A helical minibinder against an RsbRD N-terminal domain

The binder covers a patch of two helices and their connecting loop on an RsbRD N-terminal domain-containing protein from an Acidobacteriota bacterium. The surface mixes charged side chains, exposed backbone and nonpolar groups, and the 93-residue binder meets it mainly with its third helix. Every structure and every effect on binding described here comes from computation, not experiment.

Target sequence: MTEEIRRLLRNGQETIVRTWTEKVTADRRIHTDESLSYLQLVDHIPQIVEELHEALGESRAEAQMIMQGREHGRQRWRQGYELKEVVRELTLLRVTLVEFIEHYRGALTPRPPEELARSFHRINVFMDDEIYRTVEAYLDASGNPQSN

Starting binder sequence: SKKKDKRVKKAEKNYADAKDLVKEVKADPRFKDADKKKLDKLLDAAEKNLKKLKKADDDEADDLSRAIRRDLWLVEGDVDTARKRIAAAEAKQ

Structure prediction before any mutation:
Amino acid sequence: MTEEIRRLLRNGQETIVRTWTEKVTADRRIHTDESLSYLQLVDHIPQIVEELHEALGESRAEAQMIMQGREHGRQRWRQGYELKEVVRELTLLRVTLVEFIEHYRGALTPRPPEELARSFHRINVFMDDEIYRTVEAYLDASGNPQSN
Amino acid sequence: SKKKDKRVKKAEKNYADAKDLVKEVKADPRFKDADKKKLDKLLDAAEKNLKKLKKADDDEADDLSRAIRRDLWLVEGDVDTARKRIAAAEAKQ
């Protein structure tokens, strides 16, 4: 199950980022993106998806693998995002990931439902960690360097 | 309104930039015909919504501005993806 999901994520990175871009653009809670180029908008999102792919194939989170969320948080502060907009766009990435995998559910080898639920749990834990590190880096960049 | 006028002006500039980018892509034989068709569809959708935006009230203008921005970002994104594919293929040679 995990290896099949890893393959979906690797092969689907373009689709995931594209779908995420569509969700972010449609979301009325996000306004700061309207002045960005495409490359400025996606920032480190593709690299965060790659981190998830690697995290699913290895033992739990290494600090080095969460580095992309930190760089994203710093950049969003520099771009003038409000913190709630940063959290919202990463929440939309989690939704995008879940919907992407659900879309290809029929192509996965049939297994007990607990195995897919375990994979979604791992994805959600990863995204919670990424959001936490992004927020930490944003707050650090904003002049609150002691936030932990 | 002044807010709508700014959105129209920005959308017009971004549309013109996207047209120039697609013209560059269409002149390059390394891009697939399918890539070029997809980009043309995005430009056509953006142009249609830009015409609507010029006539829209403030309530409609936000949704139309977002739709134009989406399509033009997808032009940039699809070009970037195709360029990475082309670069990867050339590196194998």

The first candidate has aspartate in place of the binder's Arg66, which hydrogen-bonds to the target's His31 and to the backbone of Thr25, Asp27 and Ile30. This variant is predicted to be a much weaker binder than the starting design. The model cannot place it reliably on the target. Aspartate is short and cannot donate hydrogen bonds, so it probably fails to serve the backbone oxygens where the target's helix turns into loop.

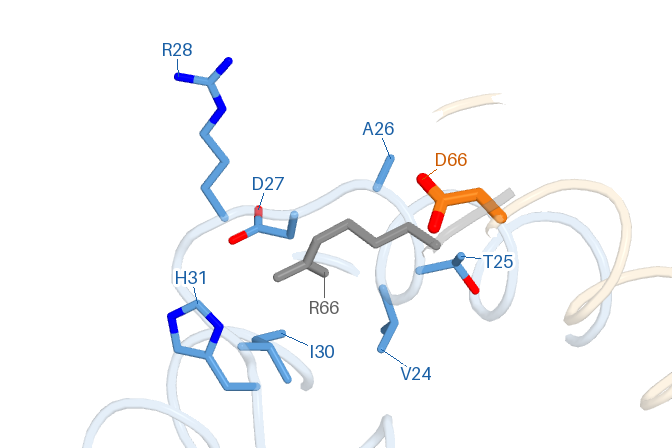
Aspartate in place of Arg66 near target Thr25, Asp27, Ile30 and His31, with the old side chain gray, the new one orange and target residues blue. Dashes in these pictures mark polar contacts in a single prediction; the discussion ignores those that don't recur across predictions.

The next candidate puts tyrosine in place of the same Arg66 and glutamine in place of Gly77, which grazes the target's Tyr38. According to the structural model, the pair greatly decreases binding. Again no dependable arrangement emerges. Loss of the arginine's hydrogen bonds is a likely cause, though the glutamine may contribute.

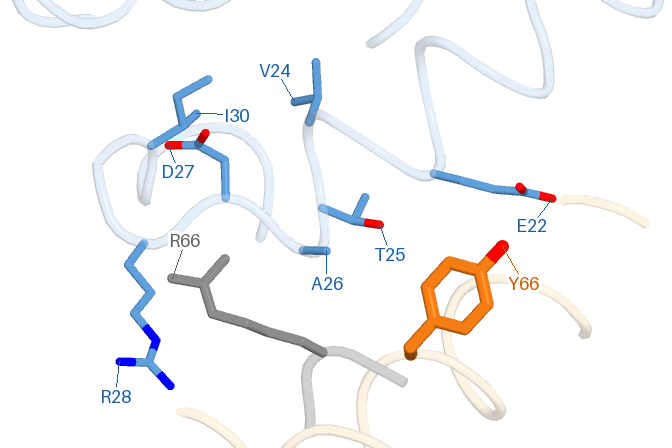
Tyrosine in place of Arg66, beside target Thr25, Asp27 and Ile30.

On the binder's second helix, glycine in place of Leu42 removes a glancing contact with target Arg18. It comes with asparagine in place of Asp78, which forms a salt bridge to that arginine. So, this variant versus the starting design: the variant is expected to bind more weakly. Asn78 keeps a neutral hydrogen bond to Arg18, Gly42 makes no lasting contact, and the binder's Arg69 loses its salt bridge to Asp33 amid other shifts. The missing charge or a helix loosened by glycine could be responsible.

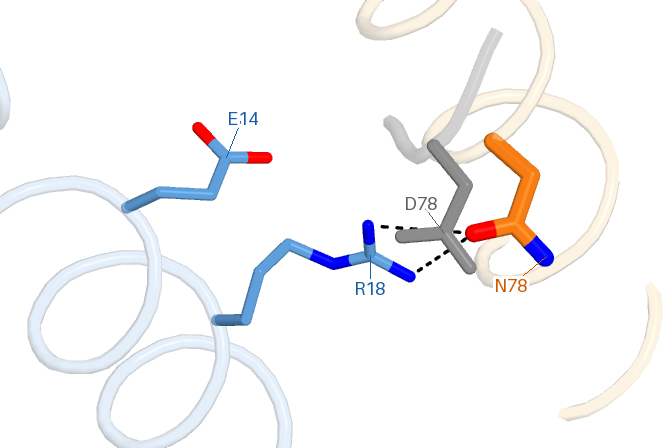
Asparagine in place of Asp78, with target Glu14 and Arg18.

Another candidate combines serine in place of the loop-binding Arg66 with asparagine in place of Arg70, which lies against target Glu22 and Thr25. With these in place, the binder is predicted to bind far worse. Its position on the target is uncertain. Both replacements are short and neutral, and may be unable to span the gap the arginines cross.

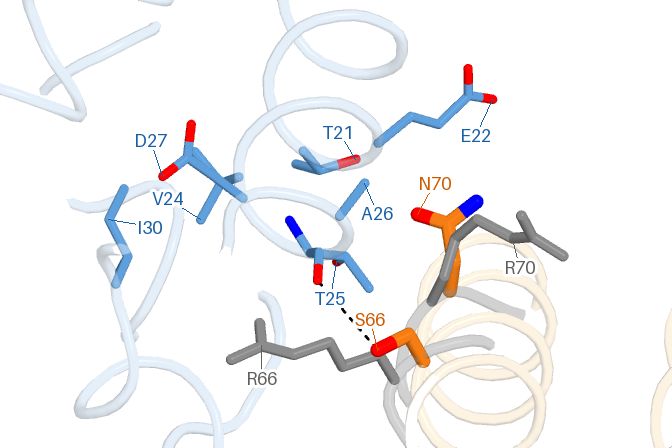
Serine in place of Arg66 and asparagine in place of Arg70, near target Glu22, Thr25, Asp27 and Ile30.

Arginine in place of Lys6, a first-helix residue with no lasting target contact, is paired with arginine in place of Trp73. The tryptophan rests against target Thr21, Thr25, Asp33, Tyr38 and Leu41 and hydrogen-bonds to the backbone of Leu36. These mutations leave the binder stronger in the model, and both are carried forward. Arg6 stays clear of the target. Arg73 keeps contact with Thr21 and Leu41, hydrogen-bonds to Thr25 and the backbone of Asp33, and forms a salt bridge with Asp33. Those polar bonds may explain the gain, although neither mutation is tested alone.

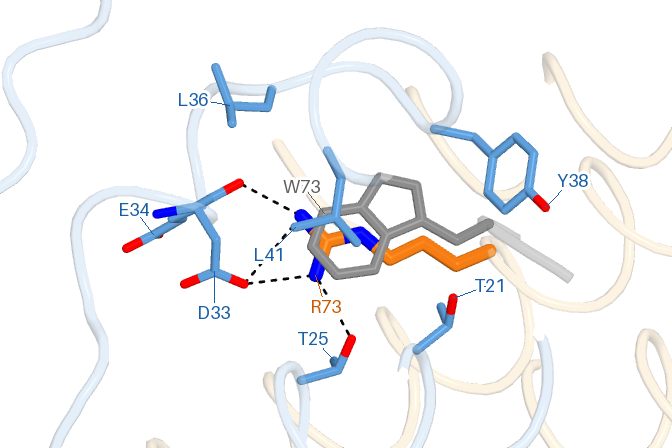
Arginine in place of Trp73, among target Thr21, Thr25, Asp33, Leu36, Tyr38 and Leu41.

Arginine in place of the binder's Asp78 reverses the charge that pairs with target Arg18. The computed outcome is a loss of binding relative to the best design so far. Positive charges now sit close together, and a new salt bridge from binder Asp62 to target Arg28 does not compensate. Together with the asparagine candidate, this suggests that position 78 benefits from a negative charge.

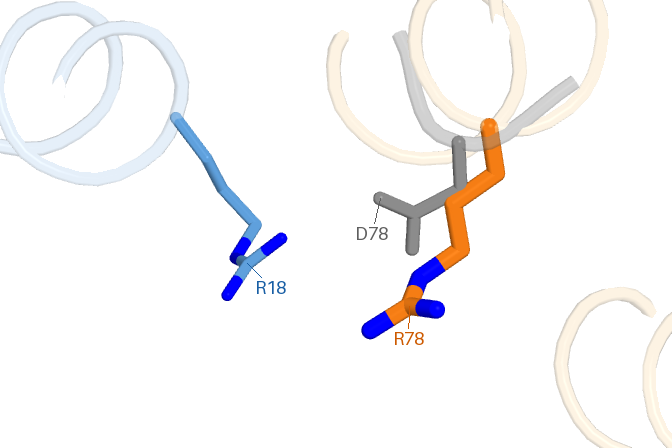
Arginine in place of Asp78, beside target Arg18.

The next candidate has leucine in place of Arg66, which binds the target's loop and now also touches Ala26, and glutamine in place of Arg73, a partner of target Asp33. This variant is predicted to be a much weaker binder than the best design so far. The model finds no trustworthy placement for it. Leucine's side chain cannot hydrogen-bond and glutamine cannot form a salt bridge, so neighboring attachments probably fail together.

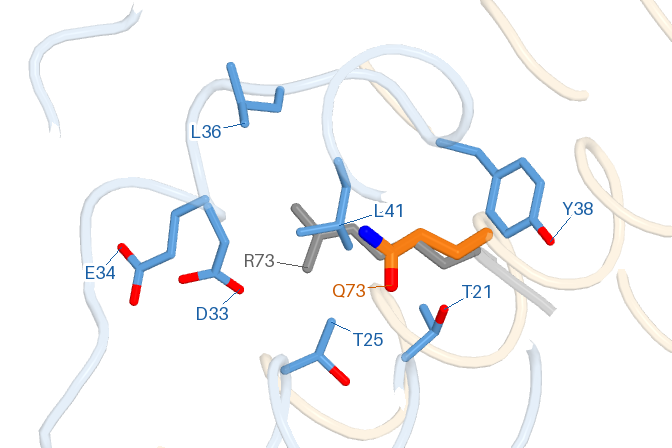
Glutamine in place of Arg73, with target Thr21, Thr25, Asp33 and Leu41.

Tyrosine in place of Arg66 returns, again displacing the partner of the target's loop, now with glutamine in place of the binder's Lys38, which only brushes target Arg18. According to the structural model, these mutations sharply decrease binding. Gln38 remains marginal. Tyr66 leans on Thr25 and Ala26 without any of the arginine's hydrogen bonds, and binder Arg69 loses its salt bridge to Asp33. Surface contact at position 66 seems a poor substitute for polar bonds.

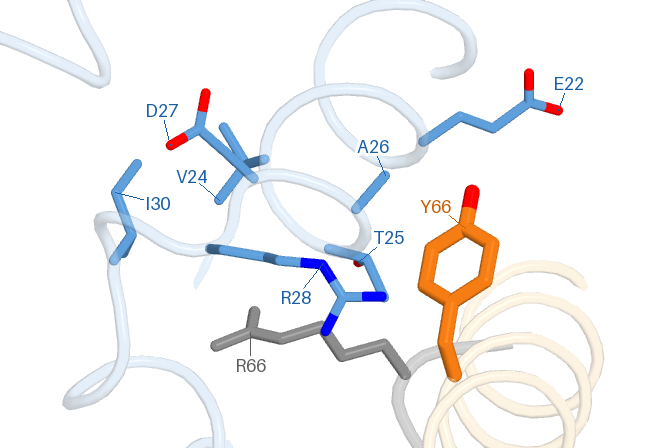
Tyrosine in place of Arg66, near target Thr25, Ala26, Asp27 and Ile30.

Tyrosine in place of Arg70 changes the binder residue lying across target Glu22 and Thr25. Against the best design so far, the variant is expected to bind more weakly. The ring keeps both contacts and adds Thr21, but binder Leu74 parts from Glu22 and binder Thr81 from Glu14, while new polar bonds form to Arg28 and the Tyr38 backbone. A rigid ring may shift the helix, or a positive charge may suit Glu22 better. The contacts do not settle the matter.

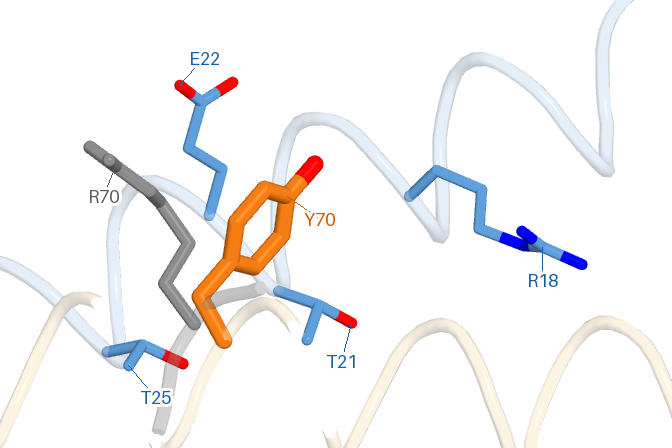
Tyrosine in place of Arg70, with target Thr21, Glu22 and Thr25.

Farther along the third helix comes glutamine in place of Arg85, which has no persistent contact with the target. With this mutation, the binder is predicted to bind about the same, and the best design so far stands. Gln85 just reaches target Glu14, so the position probably lies too far toward the rim to matter much.

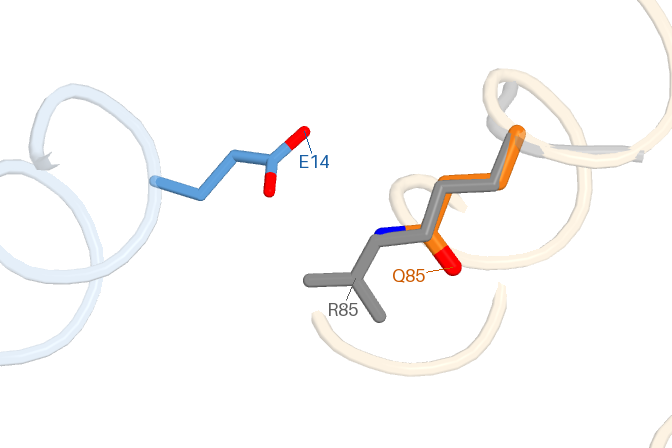
Glutamine in place of Arg85, near target Glu14.

Tyrosine in place of Arg73 replaces the side chain that bonds to target Thr25 and Asp33 and lies against Thr21 and Leu41. The mutation leaves the binder stronger in the model and is carried forward. Tyr73 nestles among Thr21, Thr25, Leu36, Ser37, Tyr38 and Leu41, hydrogen-bonding to the backbone of Asp33 and Leu36. Filling this hollow with a flat ring apparently outweighs the lost salt bridge and some contact lost by neighboring binder arginines.

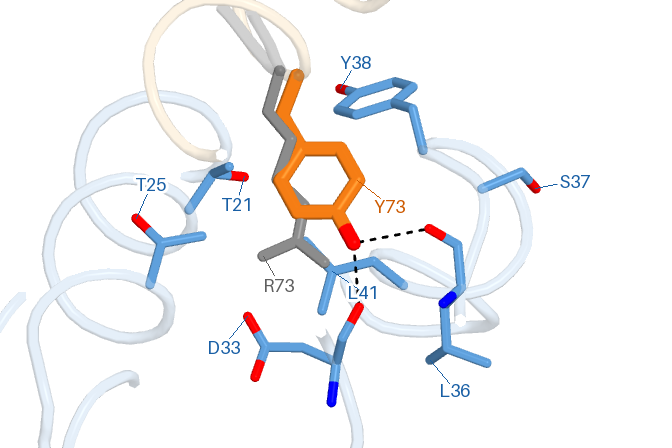
Tyrosine in place of Arg73, among target Thr21, Thr25, Asp33, Leu36, Ser37, Tyr38 and Leu41.

Glutamine in place of Arg66 offers a neutral polar group where the arginine bonds to target His31 and the nearby backbone. The computed outcome is a large loss of binding. Gln66 only skims Thr25, Ala26 and Asp27, and binder Tyr73 loses touch with Thr21. Because this mutation stands alone, it suggests that polarity is not enough: the site seems to need arginine's reach and its broad, charged array of hydrogen-bond donors.

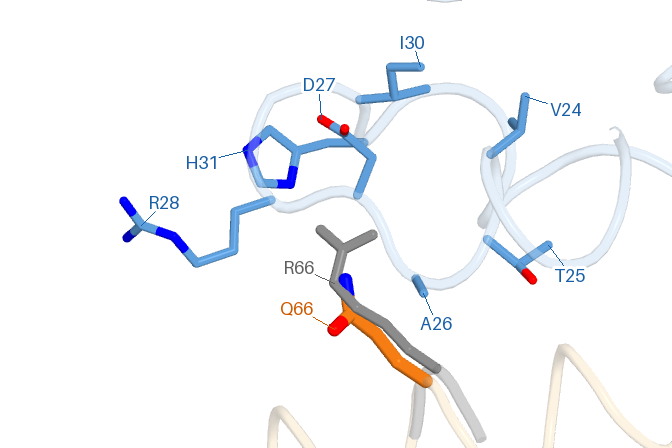
Glutamine in place of Arg66, beside target Thr25, Ala26, Asp27 and His31.

Proline in place of that same Arg66 is combined with arginine in place of Leu42, at the fringe of target Arg18. This variant is predicted to be a far weaker binder than the best design so far. Arg42 finds no lasting partner, and Pro66 makes only faint contact with Thr25. Proline gives up the bonds to the loop and may also distort the binder's helix.

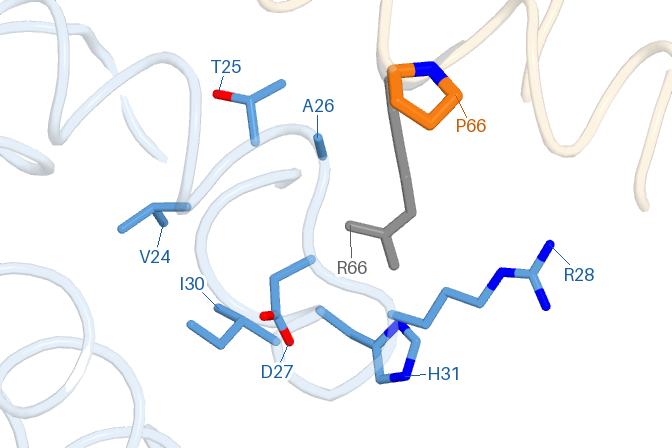
Proline in place of Arg66, near target Thr25, Asp27, Ile30 and His31.

Leucine in place of Tyr73, the ring in the target's hollow, comes with aspartate in place of Gly77, which lightly touches target Tyr38. According to the structural model, the pair greatly decreases binding. Asp77 forms a salt bridge with Arg18 and a hydrogen bond with Tyr38, but Leu73 retains only the Tyr38 contact. A largely vacated hollow probably costs more than the new bonds return, although crowding at position 77 cannot be excluded.

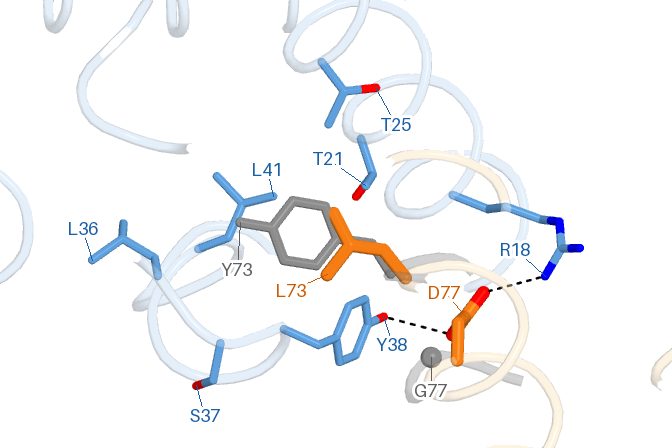
Leucine in place of Tyr73 and aspartate in place of Gly77, with target Arg18, Thr21, Thr25, Tyr38 and Leu41.

Phenylalanine in place of Tyr73 removes the hydroxyl from a residue that hydrogen-bonds to the target's backbone, while isoleucine in place of Glu76 changes a neighbor of target Tyr38. Against the best design so far, the variant is expected to bind more tightly, and both mutations are kept. Phe73 fits against Thr21, Thr25, Ser37, Tyr38 and Leu41 without those hydrogen bonds, and Ile76 rests on Tyr38. A more nonpolar surface may be easier to bury here, but the gain cannot be assigned to either mutation alone.

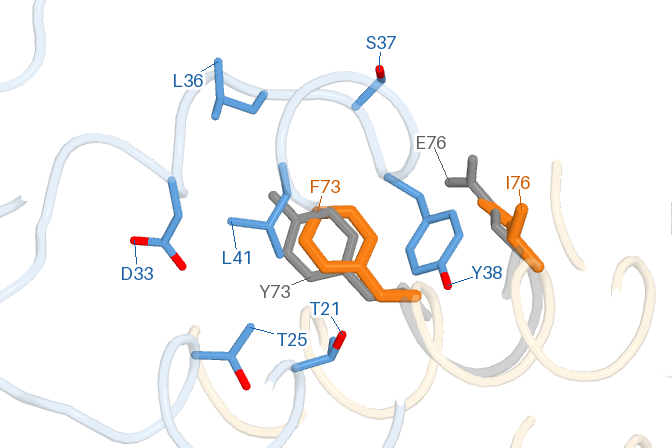
Phenylalanine in place of Tyr73 and isoleucine in place of Glu76, with target Thr21, Thr25, Ser37, Tyr38 and Leu41.

Aspartate in place of the loop-binding Arg66 now accompanies tyrosine in place of Arg69, which contacts target Glu34 and forms a salt bridge with Asp33. With both in place, the binder is predicted to bind far worse. No reliable complex results. The aspartate was already damaging alone, so little can be concluded about the tyrosine.

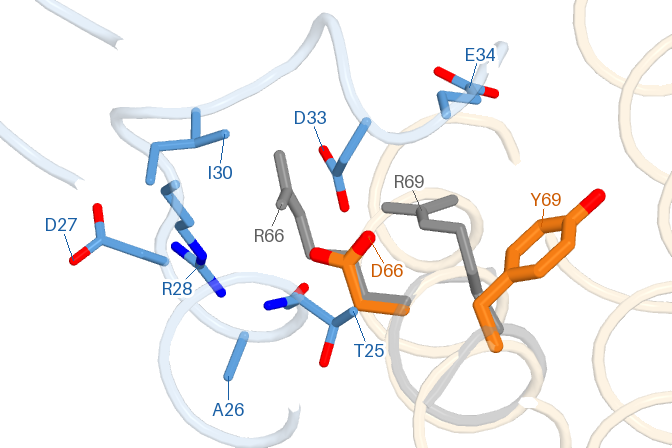
Aspartate in place of Arg66 and tyrosine in place of Arg69, laid onto the earlier design's pose near target Thr25, Asp27, Ile30, Asp33 and Glu34.

The best design overall carries arginine in place of Lys6, phenylalanine in place of Trp73 and isoleucine in place of Glu76. Its interface is modelled with confidence, and it is predicted to bind far better than the starting design.

Final binder sequence: SKKKDRRVKKAEKNYADAKDLVKEVKADPRFKDADKKKLDKLLDAAEKNLKKLKKADDDEADDLSRAIRRDLFLVIGDVDTARKRIAAAEAKQ

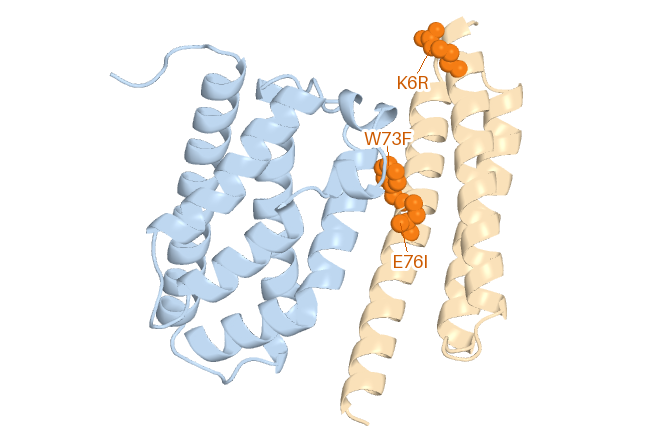
The whole final complex, with the target pale blue, the binder pale orange and side chains that differ from the start as orange spheres.

Against this target, the predictions most clearly favor arginine at binder position 66, bonded to His31 and the backbone of Thr25, Asp27 and Ile30. Every candidate lacking it fares much worse. At position 73 they favor a single aromatic ring in the hollow lined by target Thr21, Thr25, Tyr38 and Leu41, with the best result from phenylalanine accompanied by nonpolar isoleucine at 76. Aspartate at 78, facing target Arg18, and arginine at 70, over target Glu22, are both preferred to the alternatives tried. Binder Arg7, Asp63 and Arg69 add salt bridges to target Glu34, Arg28 and Asp33 respectively, though their individual worth is untested. The changes to avoid are replacing Arg66, putting positive charge at 78 or tyrosine at 70, and giving up the ring at 73 for a smaller side chain, even when new contacts appear nearby.